Researcher: The target is the PD-(D/E)XK nuclease-like domain-containing protein from Fusarium oxysporum.
Target sequence: MFHRFWPGDEHEMVEYSSVITAPVTAVYHMFPHSSTKVDYVVHIQPPPETQDAVETLYESTSEKSVNHTAFPPLRRSPISLAIETKRYGGNHAKANAQLCSWQAAQWTCLASQAGEGLKHLPFLPGIVVNGPSWTFVATTRNGDKTVSYDC
Starting binder, the first reference: MKIKDPDFFFDKNDKKDRLKEIERFRKKLSKAPKKNKKKSKNGDDDDDIHDLIAMAAKVFKNVFFRNWLKIFLSIFA

A model of the two together, with the target as the first chain:
Amino acid sequence: MFHRFWPGDEHEMVEYSSVITAPVTAVYHMFPHSSTKVDYVVHIQPPPETQDAVETLYESTSEKSVNHTAFPPLRRSPISLAIETKRYGGNHAKANAQLCSWQAAQWTCLASQAGEGLKHLPFLPGIVVNGPSWTFVATTRNGDKTVSYDC
Amino acid sequence: MKIKDPDFFFDKNDKKDRLKEIERFRKKLSKAPKKNKKKSKNGDDDDDIHDLIAMAAKVFKNVFFRNWLKIFLSIFA
Repeated sequence: MFHRFWPGDEHEMVEYSSVITAPVTAVYHMFPHSSTKVDYVVHIQPPPETQDAVETLYESTSEKSVNHTAFPPLRRSPISLAIETKRYGGNHAKANAQLCSWQAAQWTCLASQAGEGLKHLPFLPGIVVNGPSWTFVATTRNGDKTVSYDC
Repeated sequence: MKIKDPDFFFDKNDKKDRLKEIERFRKKLSKAPKKNKKKSKNGDDDDDIHDLIAMAAKVFKNVFFRNWLKIFLSIFA
């Protein structure tokens, strides 16, 4: 079940989706035979002044998505935050690796589309949930490499 | 993408600035008001994850939205 979060101020809208079954678009996949998934993402409904630009970007991609996944609810809705939960039998290192693989594909997608604008995104944030607690995780891009910062 | 000027964007001082921004962001998240989880009884089901996501989205909406806009505006300029 997808839930839409209505922030109650201005015209900004933020949504989240379960993406357990959403595959990474193959062109951004670092390891074609490995599963690269996260449990949830937060994504942005573009405000009206950006919608023409988002549509232009969408149309320019071969996968018809502004994200590194072609999952239908996300094709025109940029992902801002990724969340991985530690489930039965999972451990922190595995959850961290899945989140980092997801974000590495996201960085590759952003780098292929962004010019000088990439400098305005110093890191991609993530959250690893472990029972009642959560851990902030961040990745950065240095050249064509993705570097994980585990807090 | 070939890095046009890697020293311009990612020199050693720039790495320190990125780490400081990550720490500032982490502090904002840790200082965000937390709802009392007692409404969800056991406190570790899907309702708790939805509450976490809603809190994170509220805390981060302006920061991420502003940075996201700069990325997309620079692409579409």
Both the structures and the outcomes here are computed: a structure prediction model's interface score, not a laboratory assay, labels each design. The first mutation is I49F, in the binder's helix 2. What does it do?

Modeller: It is expected to make little difference, so the reference stays as it is. I49 rests against the target's Y40 and T85; F49 keeps only Y40. The pose also shifts, with small contacts gained and lost elsewhere. The larger ring probably still suits a greasy, aromatic neighbour like Y40, but finds nothing extra there.

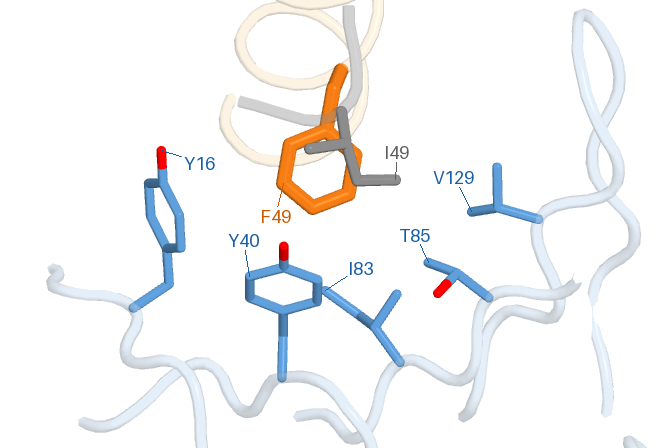
I49F in close-up, with the old side chain gray, the new one orange and target residues Y16, Y40, I83, T85 and V129 blue. Throughout, dashed lines are the polar contacts of just the one model drawn; the discussion ignores those that don't recur across predictions.

Researcher: Next is D17N, in helix 1, beside R18.

Modeller: D17N outperforms the reference in silico and becomes part of it. Neither D17 nor N17 steadily touches the target, so the effect must be indirect. Next door, the side chain of R18 trades a hydrogen bond to the backbone of the target's R141 for ones to the backbones of its L121 and P122. Losing a negative charge beside R18 may matter, though the contacts don't prove it.

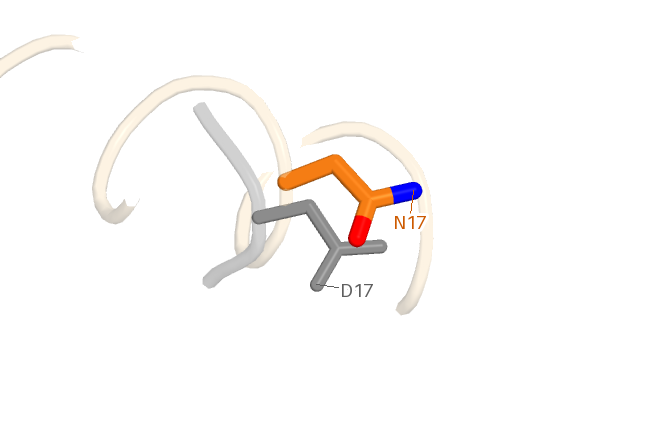
D17N in close-up, with no target residue near enough to be drawn.

Researcher: With N17 in place, consider D46E/I49L, both in helix 2.

Modeller: This design performs on par with the reference, which is kept. Residue 46 has no steady target contact as either acid, and L49 holds the target's Y40 just as I49 does. Both swaps preserve the character of the side chain, which probably explains the flat result.

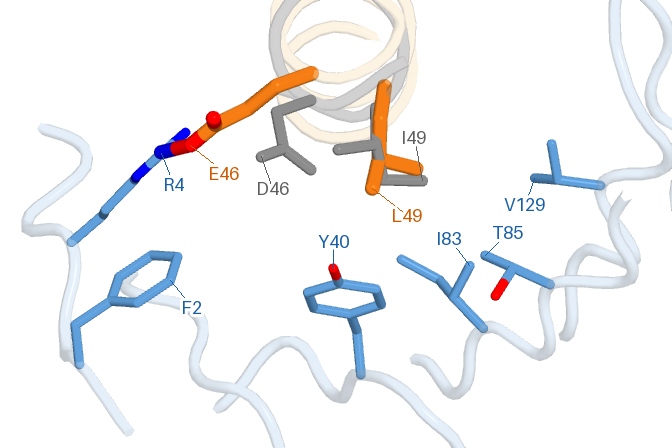
I49L and D46E in close-up, with target residues F2, R4, Y40, I83, T85 and V129.

Researcher: What about F9D, in the loop before helix 1?

Modeller: Little change is predicted, and the reference stands. F9 only grazes the target's N142 and G143, and D9 has no steady contact, so little is lost at the site itself. R18 does lose its hydrogen bonds to the backbones of the target's L121 and P122, yet the prediction hardly moves; those bonds alone don't seem to decide the ranking.

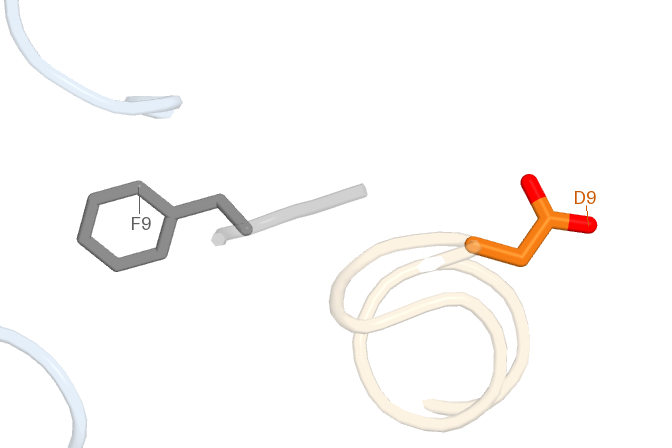
F9D in close-up, the old binder laid onto the new pose, with no target residue near enough to be drawn.

Researcher: And I3N, near the start of the chain?

Modeller: It comes out level with the reference, which again carries on unchanged. Neither I3 nor N3 has a steady contact with the target. Exchanging a greasy side chain for a polar one probably matters little this far from the interface.

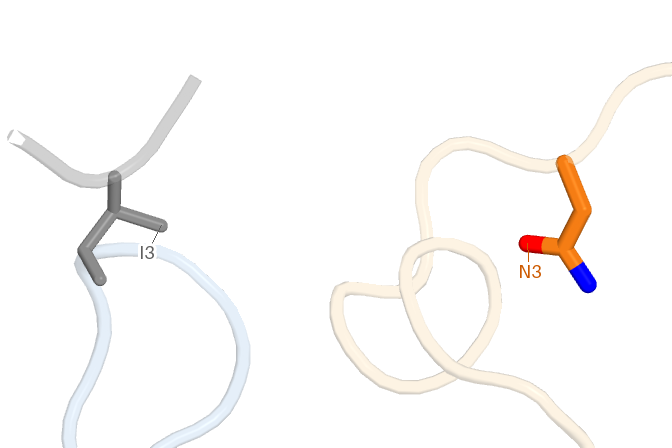
I3N in close-up, the old binder laid onto the new pose, with no target residue near enough to be drawn.

Researcher: Back in helix 2, how does I49G/F65I fare?

Modeller: It is predicted to bind more weakly, and is dropped. In the reference, I49 lies on the target's Y40, and F65 on its I44 and P47. The new complex isn't placed reliably enough to read contacts. Both mutations remove bulk from greasy contacts, a plausible reason, but the pair can't say which matters more.

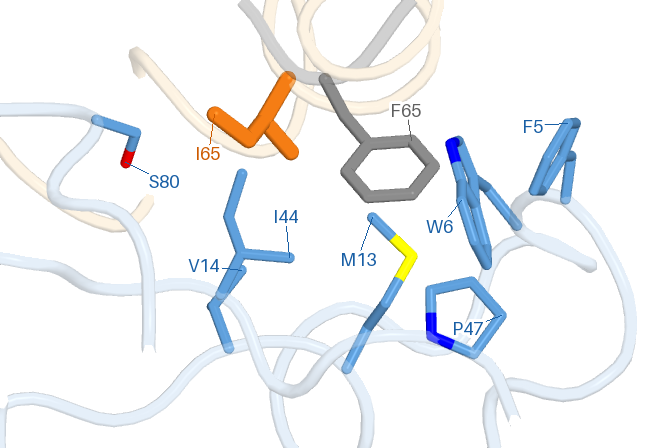
F65I in close-up, the variant laid onto the earlier design's pose, with target residues F5, W6, M13, V14, I44, P47 and S80.

Researcher: I53L/I75F keeps both helix 2 positions hydrophobic. What is the prediction?

Modeller: This design underperforms in silico, so the reference is retained. L53 touches the same target residues as I53: Y16, Y40 and I83. At 75, isoleucine lies against the target's Q113 and A114, whereas phenylalanine keeps Q113 and reaches L57. R18 also loses its bond to the backbone of L121. These contacts don't clearly explain the drop.

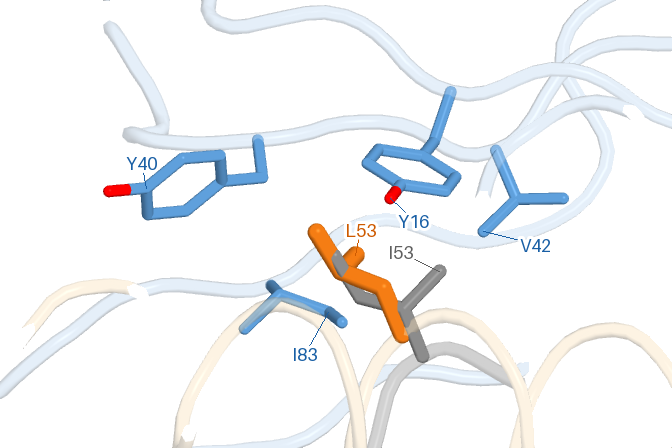
I53L in close-up, with target residues Y16, Y40, V42 and I83.

Researcher: R18E/F65E puts an acid in each helix. Does the target accept them?

Modeller: The pair is expected to hurt, and neither mutation is kept. R18 lies along the target's P122 and T140 and hydrogen-bonds to the backbones of L121 and P122; F65 covers I44 and P47. The variant's pose is too uncertain to show what replaces this. Glutamate reverses the charge at 18 and puts charge on a greasy contact at 65, so either could be at fault.

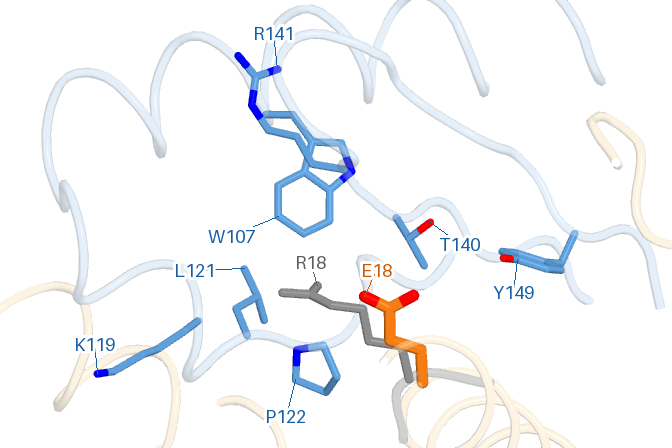
R18E in close-up, with target residues W107, K119, L121, P122, T140, R141 and Y149.

Researcher: Now F9I/R26W, one in the loop and one in helix 1.

Modeller: Weaker binding is predicted, and the reference holds. F9 makes only marginal contact with the target, while R26 rests on its F136 and C151. With no trustworthy pose for the variant, the contacts can't explain the loss. F9D made little difference, which hints at R26W, but I9 is a different side chain and the two aren't separated.

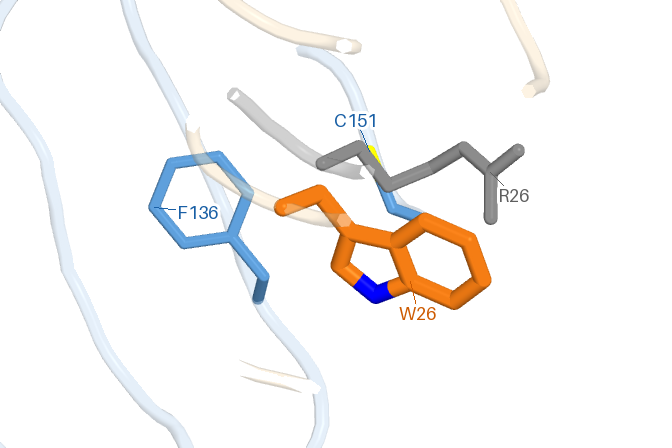
R26W in close-up, with target residues F136 and C151.

Researcher: What happens with F60V, which shrinks a side chain in the middle of helix 2?

Modeller: F60V is predicted to bind more tightly, and is carried forward. F60 touches the target's L81, F123, P125 and F136. V60 keeps L81 and adds V42 and S80, while the binder's own F25 moves onto L81, P125 and F136. The smaller valine probably makes room for F25, so the ring is supplied from helix 1 instead.

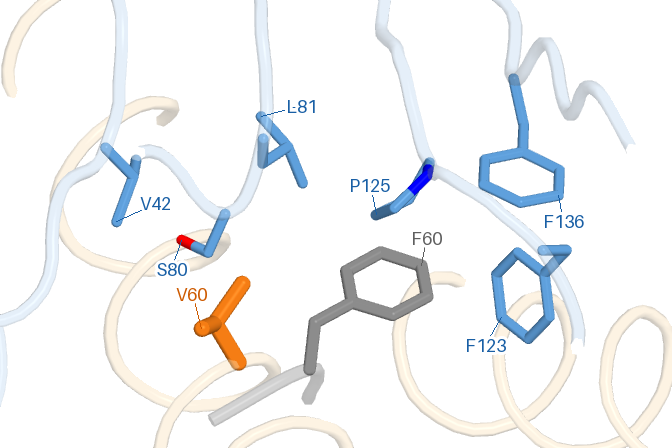
F60V in close-up, with target residues V42, S80, L81, F123, P125 and F136.

Researcher: With V60 in the reference, R26Y/D48W adds an aromatic residue to each helix.

Modeller: This pair outperforms the reference in silico, and both mutations stay. R26 touches only the target's F136; Y26 touches W134, F136 and C151. D48 has no steady contact, whereas W48 lies against V129, P132 and S133. Aromatic surface probably suits this greasy stretch better than charge, though the gain can't be divided between the two.

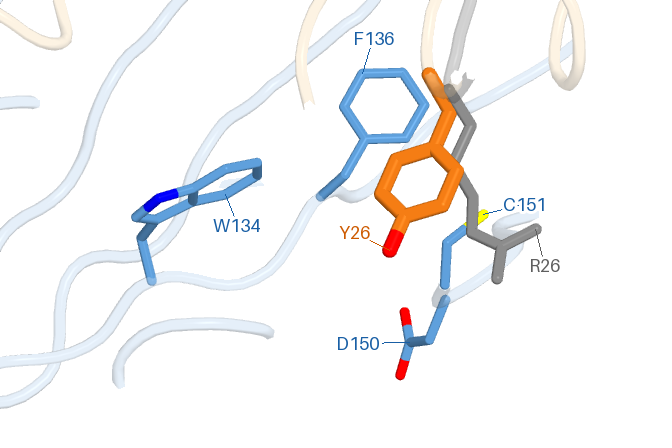
R26Y in close-up, with target residues W134, F136, D150 and C151.

Researcher: Further along helix 2, what do K70L/I71M do?

Modeller: Together they are expected to help, and join the reference. L70 stays against the target's H120, as K70 does. I71 touches H120 and L121; M71 keeps L121 and reaches L110, A114 and L118. Methionine's long, greasy side chain probably suits that helical patch, but the pair doesn't isolate its share.

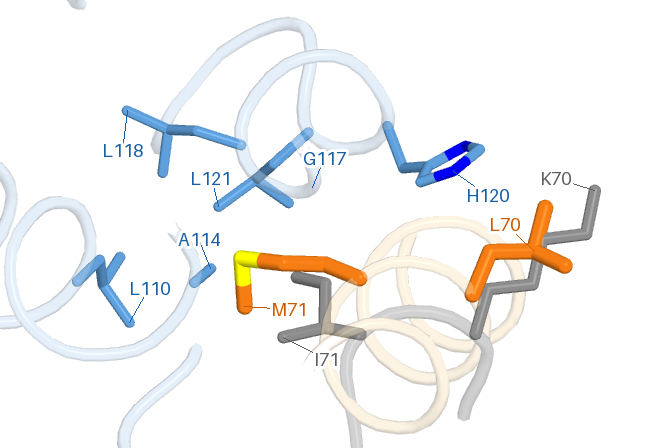
I71M and K70L in close-up, with target residues L110, A114, G117, L118, H120 and L121.

Researcher: Next, F10P/L52A: a loop residue and one in helix 2.

Modeller: Much weaker binding is predicted, and the reference is unchanged. L52 sits on the target's I127 and W134; A52 has only slight contact with I127 and V129. P10 makes a marginal touch on N142, where F10 has no steady contact. The binder's P33 also loses its backbone hydrogen bond to W134. Lost bulk at 52 is a likely cause, though F10P may contribute.

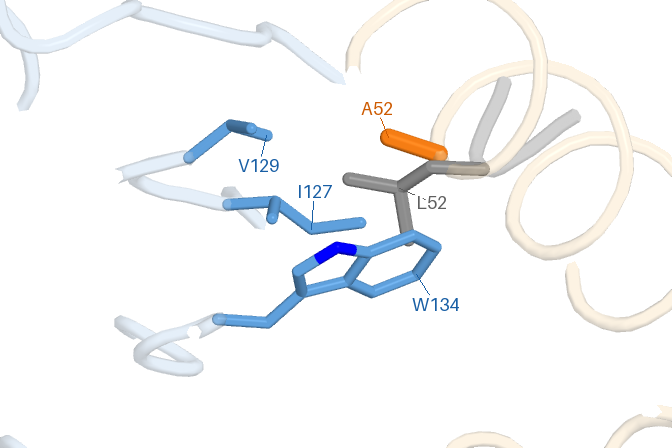
L52A in close-up, with target residues I127, V129 and W134.

Researcher: D46E returns, this time with F65L.

Modeller: The design is on par with the reference, which stays. Residue 46 again has no steady contact. F65 covers the target's M13, I44 and P47, and L65 keeps only I44. Leucine is still sizeable and greasy, which may be enough here.

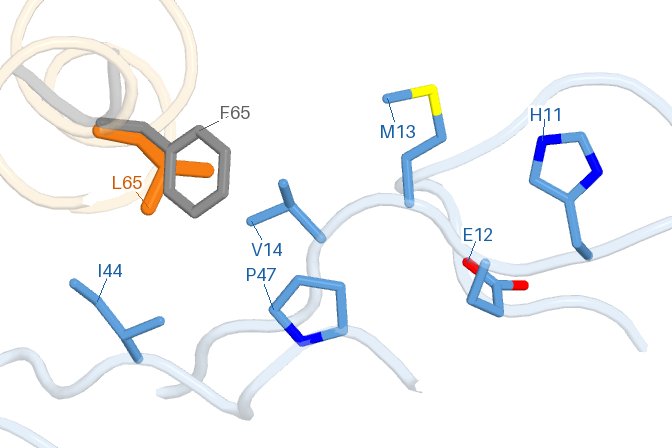
F65L in close-up, with target residues H11, E12, M13, V14, I44 and P47.

Researcher: H50E/A54K places opposite charges in helix 2. Any effect?

Modeller: Little is expected either way, so the reference continues. H50 has no steady contact, while E50 hydrogen-bonds to the target's Y16. Position 54 touches nothing steadily before or after. Against that gain, P33 and K34 lose their contacts with W134, so the changes may roughly cancel.

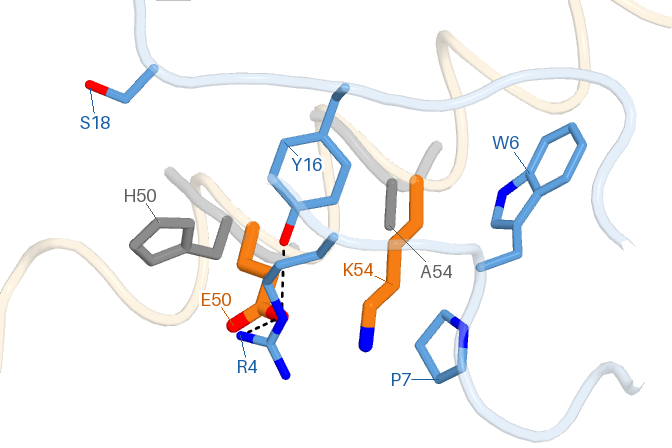
H50E and A54K in close-up, with target residues R4, W6, P7, Y16 and S18.

Researcher: What about F25Y/L52Q, with one mutation in each helix?

Modeller: It underperforms by a wide margin in silico and is set aside. F25 lies among the target's L81, F123, P125 and F136, and L52 on I127 and W134. The variant has no dependable pose to compare. Both mutations bring polarity to greasy surroundings, a probable reason, but their shares are unknown.

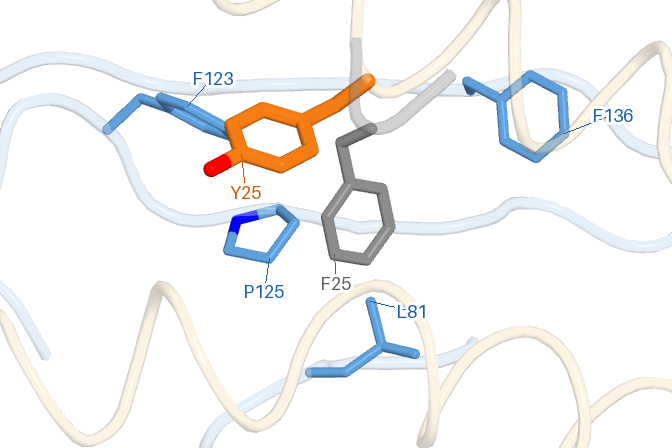
F25Y in close-up, with target residues L81, F123, P125 and F136.

Researcher: And A54G/F65S, both in helix 2?

Modeller: The prediction is weaker binding, and the reference remains. Position 54 again makes no steady contact. F65 covers the target's M13, I44 and P47; S65 holds none of them. The binder's F64 also loses S80 and L124. Serine is probably too small and polar for this spot, although glycine at 54 could also disturb the helix.

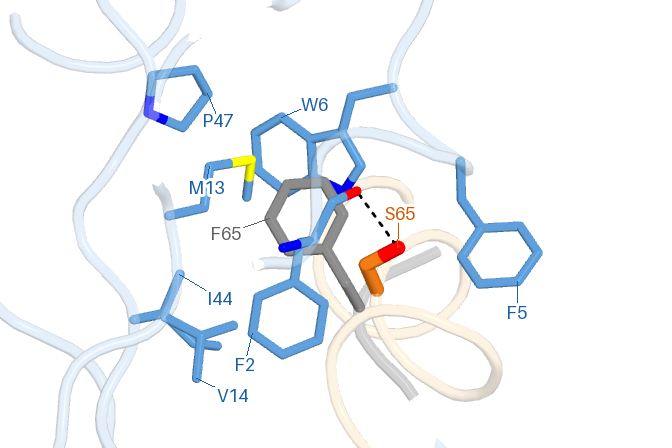
F65S in close-up, with target residues F2, F5, W6, M13, V14, I44 and P47.

Researcher: Now H50E on its own, without A54K.

Modeller: Alone, it is expected to hurt badly, and H50 stays. Neither H50 nor E50 has a steady contact here, but the pose shifts: R18 and E21 leave the target's P122, and E21 leaves F123. Since the same mutation beside K54 is roughly neutral, the lysine's positive charge may offset the added negative one. The contacts don't settle it.

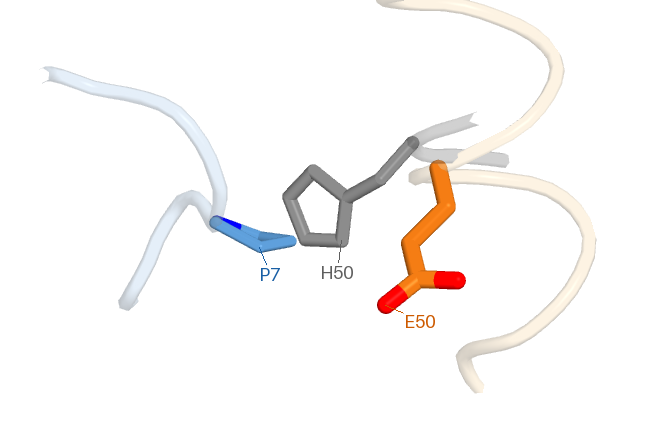
H50E in close-up, the old binder laid onto the new pose, with target residue P7.

Researcher: R18Y/F76Q changes one residue in each helix. How does it rank?

Modeller: It is predicted to bind more weakly, so the reference keeps R18 and F76. Y18 stays on the target's P122 but loses T140; Q76 stays on A53 but loses T56. P33's backbone bond to W134 goes too. Glutamine is a poorer greasy partner than phenylalanine, a possible reason, but the pair leaves the blame shared.

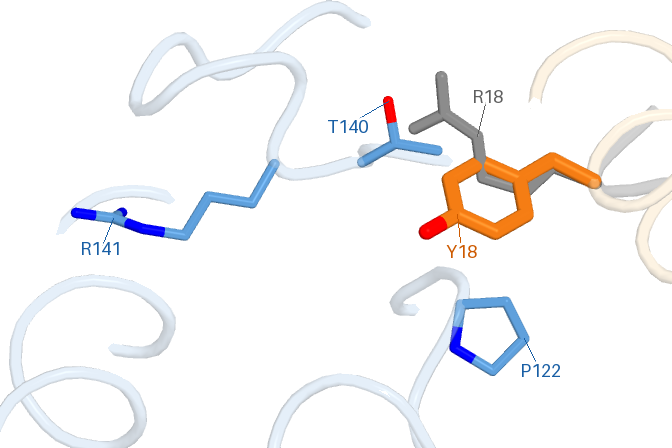
R18Y in close-up, with target residues P122, T140 and R141.

Researcher: Which design comes out best overall, and what does it teach?

Modeller: The best is the reference as it now stands, carrying D17N, F60V, R26Y/D48W and K70L/I71M. It is predicted to bind far more tightly than the starting design.
Final binder sequence: MKIKDPDFFFDKNDKKNRLKEIERFYKKLSKAPKKNKKKSKNGDDDDWIHDLIAMAAKVVKNVFFRNWLLMFLSIFA

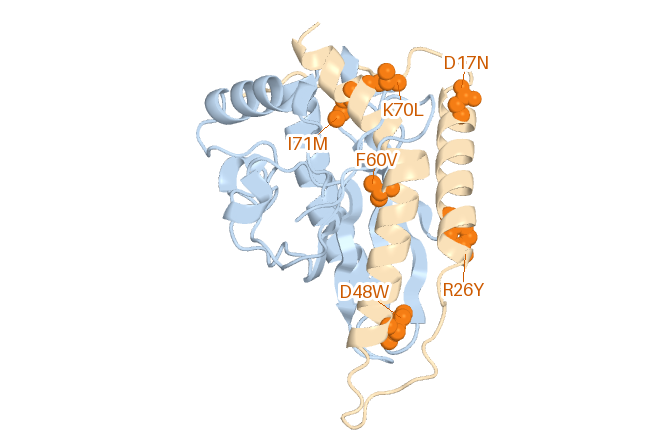
The whole final complex, target pale blue and binder pale orange, with the changed side chains N17, Y26, W48, V60, L70 and M71 as orange spheres.

Researcher: So what does this target want from a binder?

Modeller: The predictions favor two helices with greasy faces. From helix 1, L19, I22, F25 and L29 meet the target's F123, W134, F136, A138 and Y149, with Y26 alongside. From helix 2, W48 and L52 cover I127, V129 and W134, while F64, F65, M71, F72 and F76 continue along the target's loops and helices.

Size matters by position. At 60, small valine beats phenylalanine, a result that stands on its own. At 65, leucine holds level beside D46E, while isoleucine, glutamate and serine all appear in losing pairs, so a large greasy residue looks safest. At 52, keep leucine: alanine and glutamine both sit in pairs that fall far behind. At 49, phenylalanine and leucine are tolerated, but glycine is in a losing pair.

Charge needs care. Arginine is the cautious choice at 18, since glutamate and tyrosine each appear in losing pairs. N17 helps without touching the target, and H50E alone does great harm without a steady contact of its own, so residues off the interface still count. Loop positions 3 and 9 look more forgiving, as I3N and F9D change little. Above all, avoid placing polar or shrunken side chains where the binder meets the target's greasy core.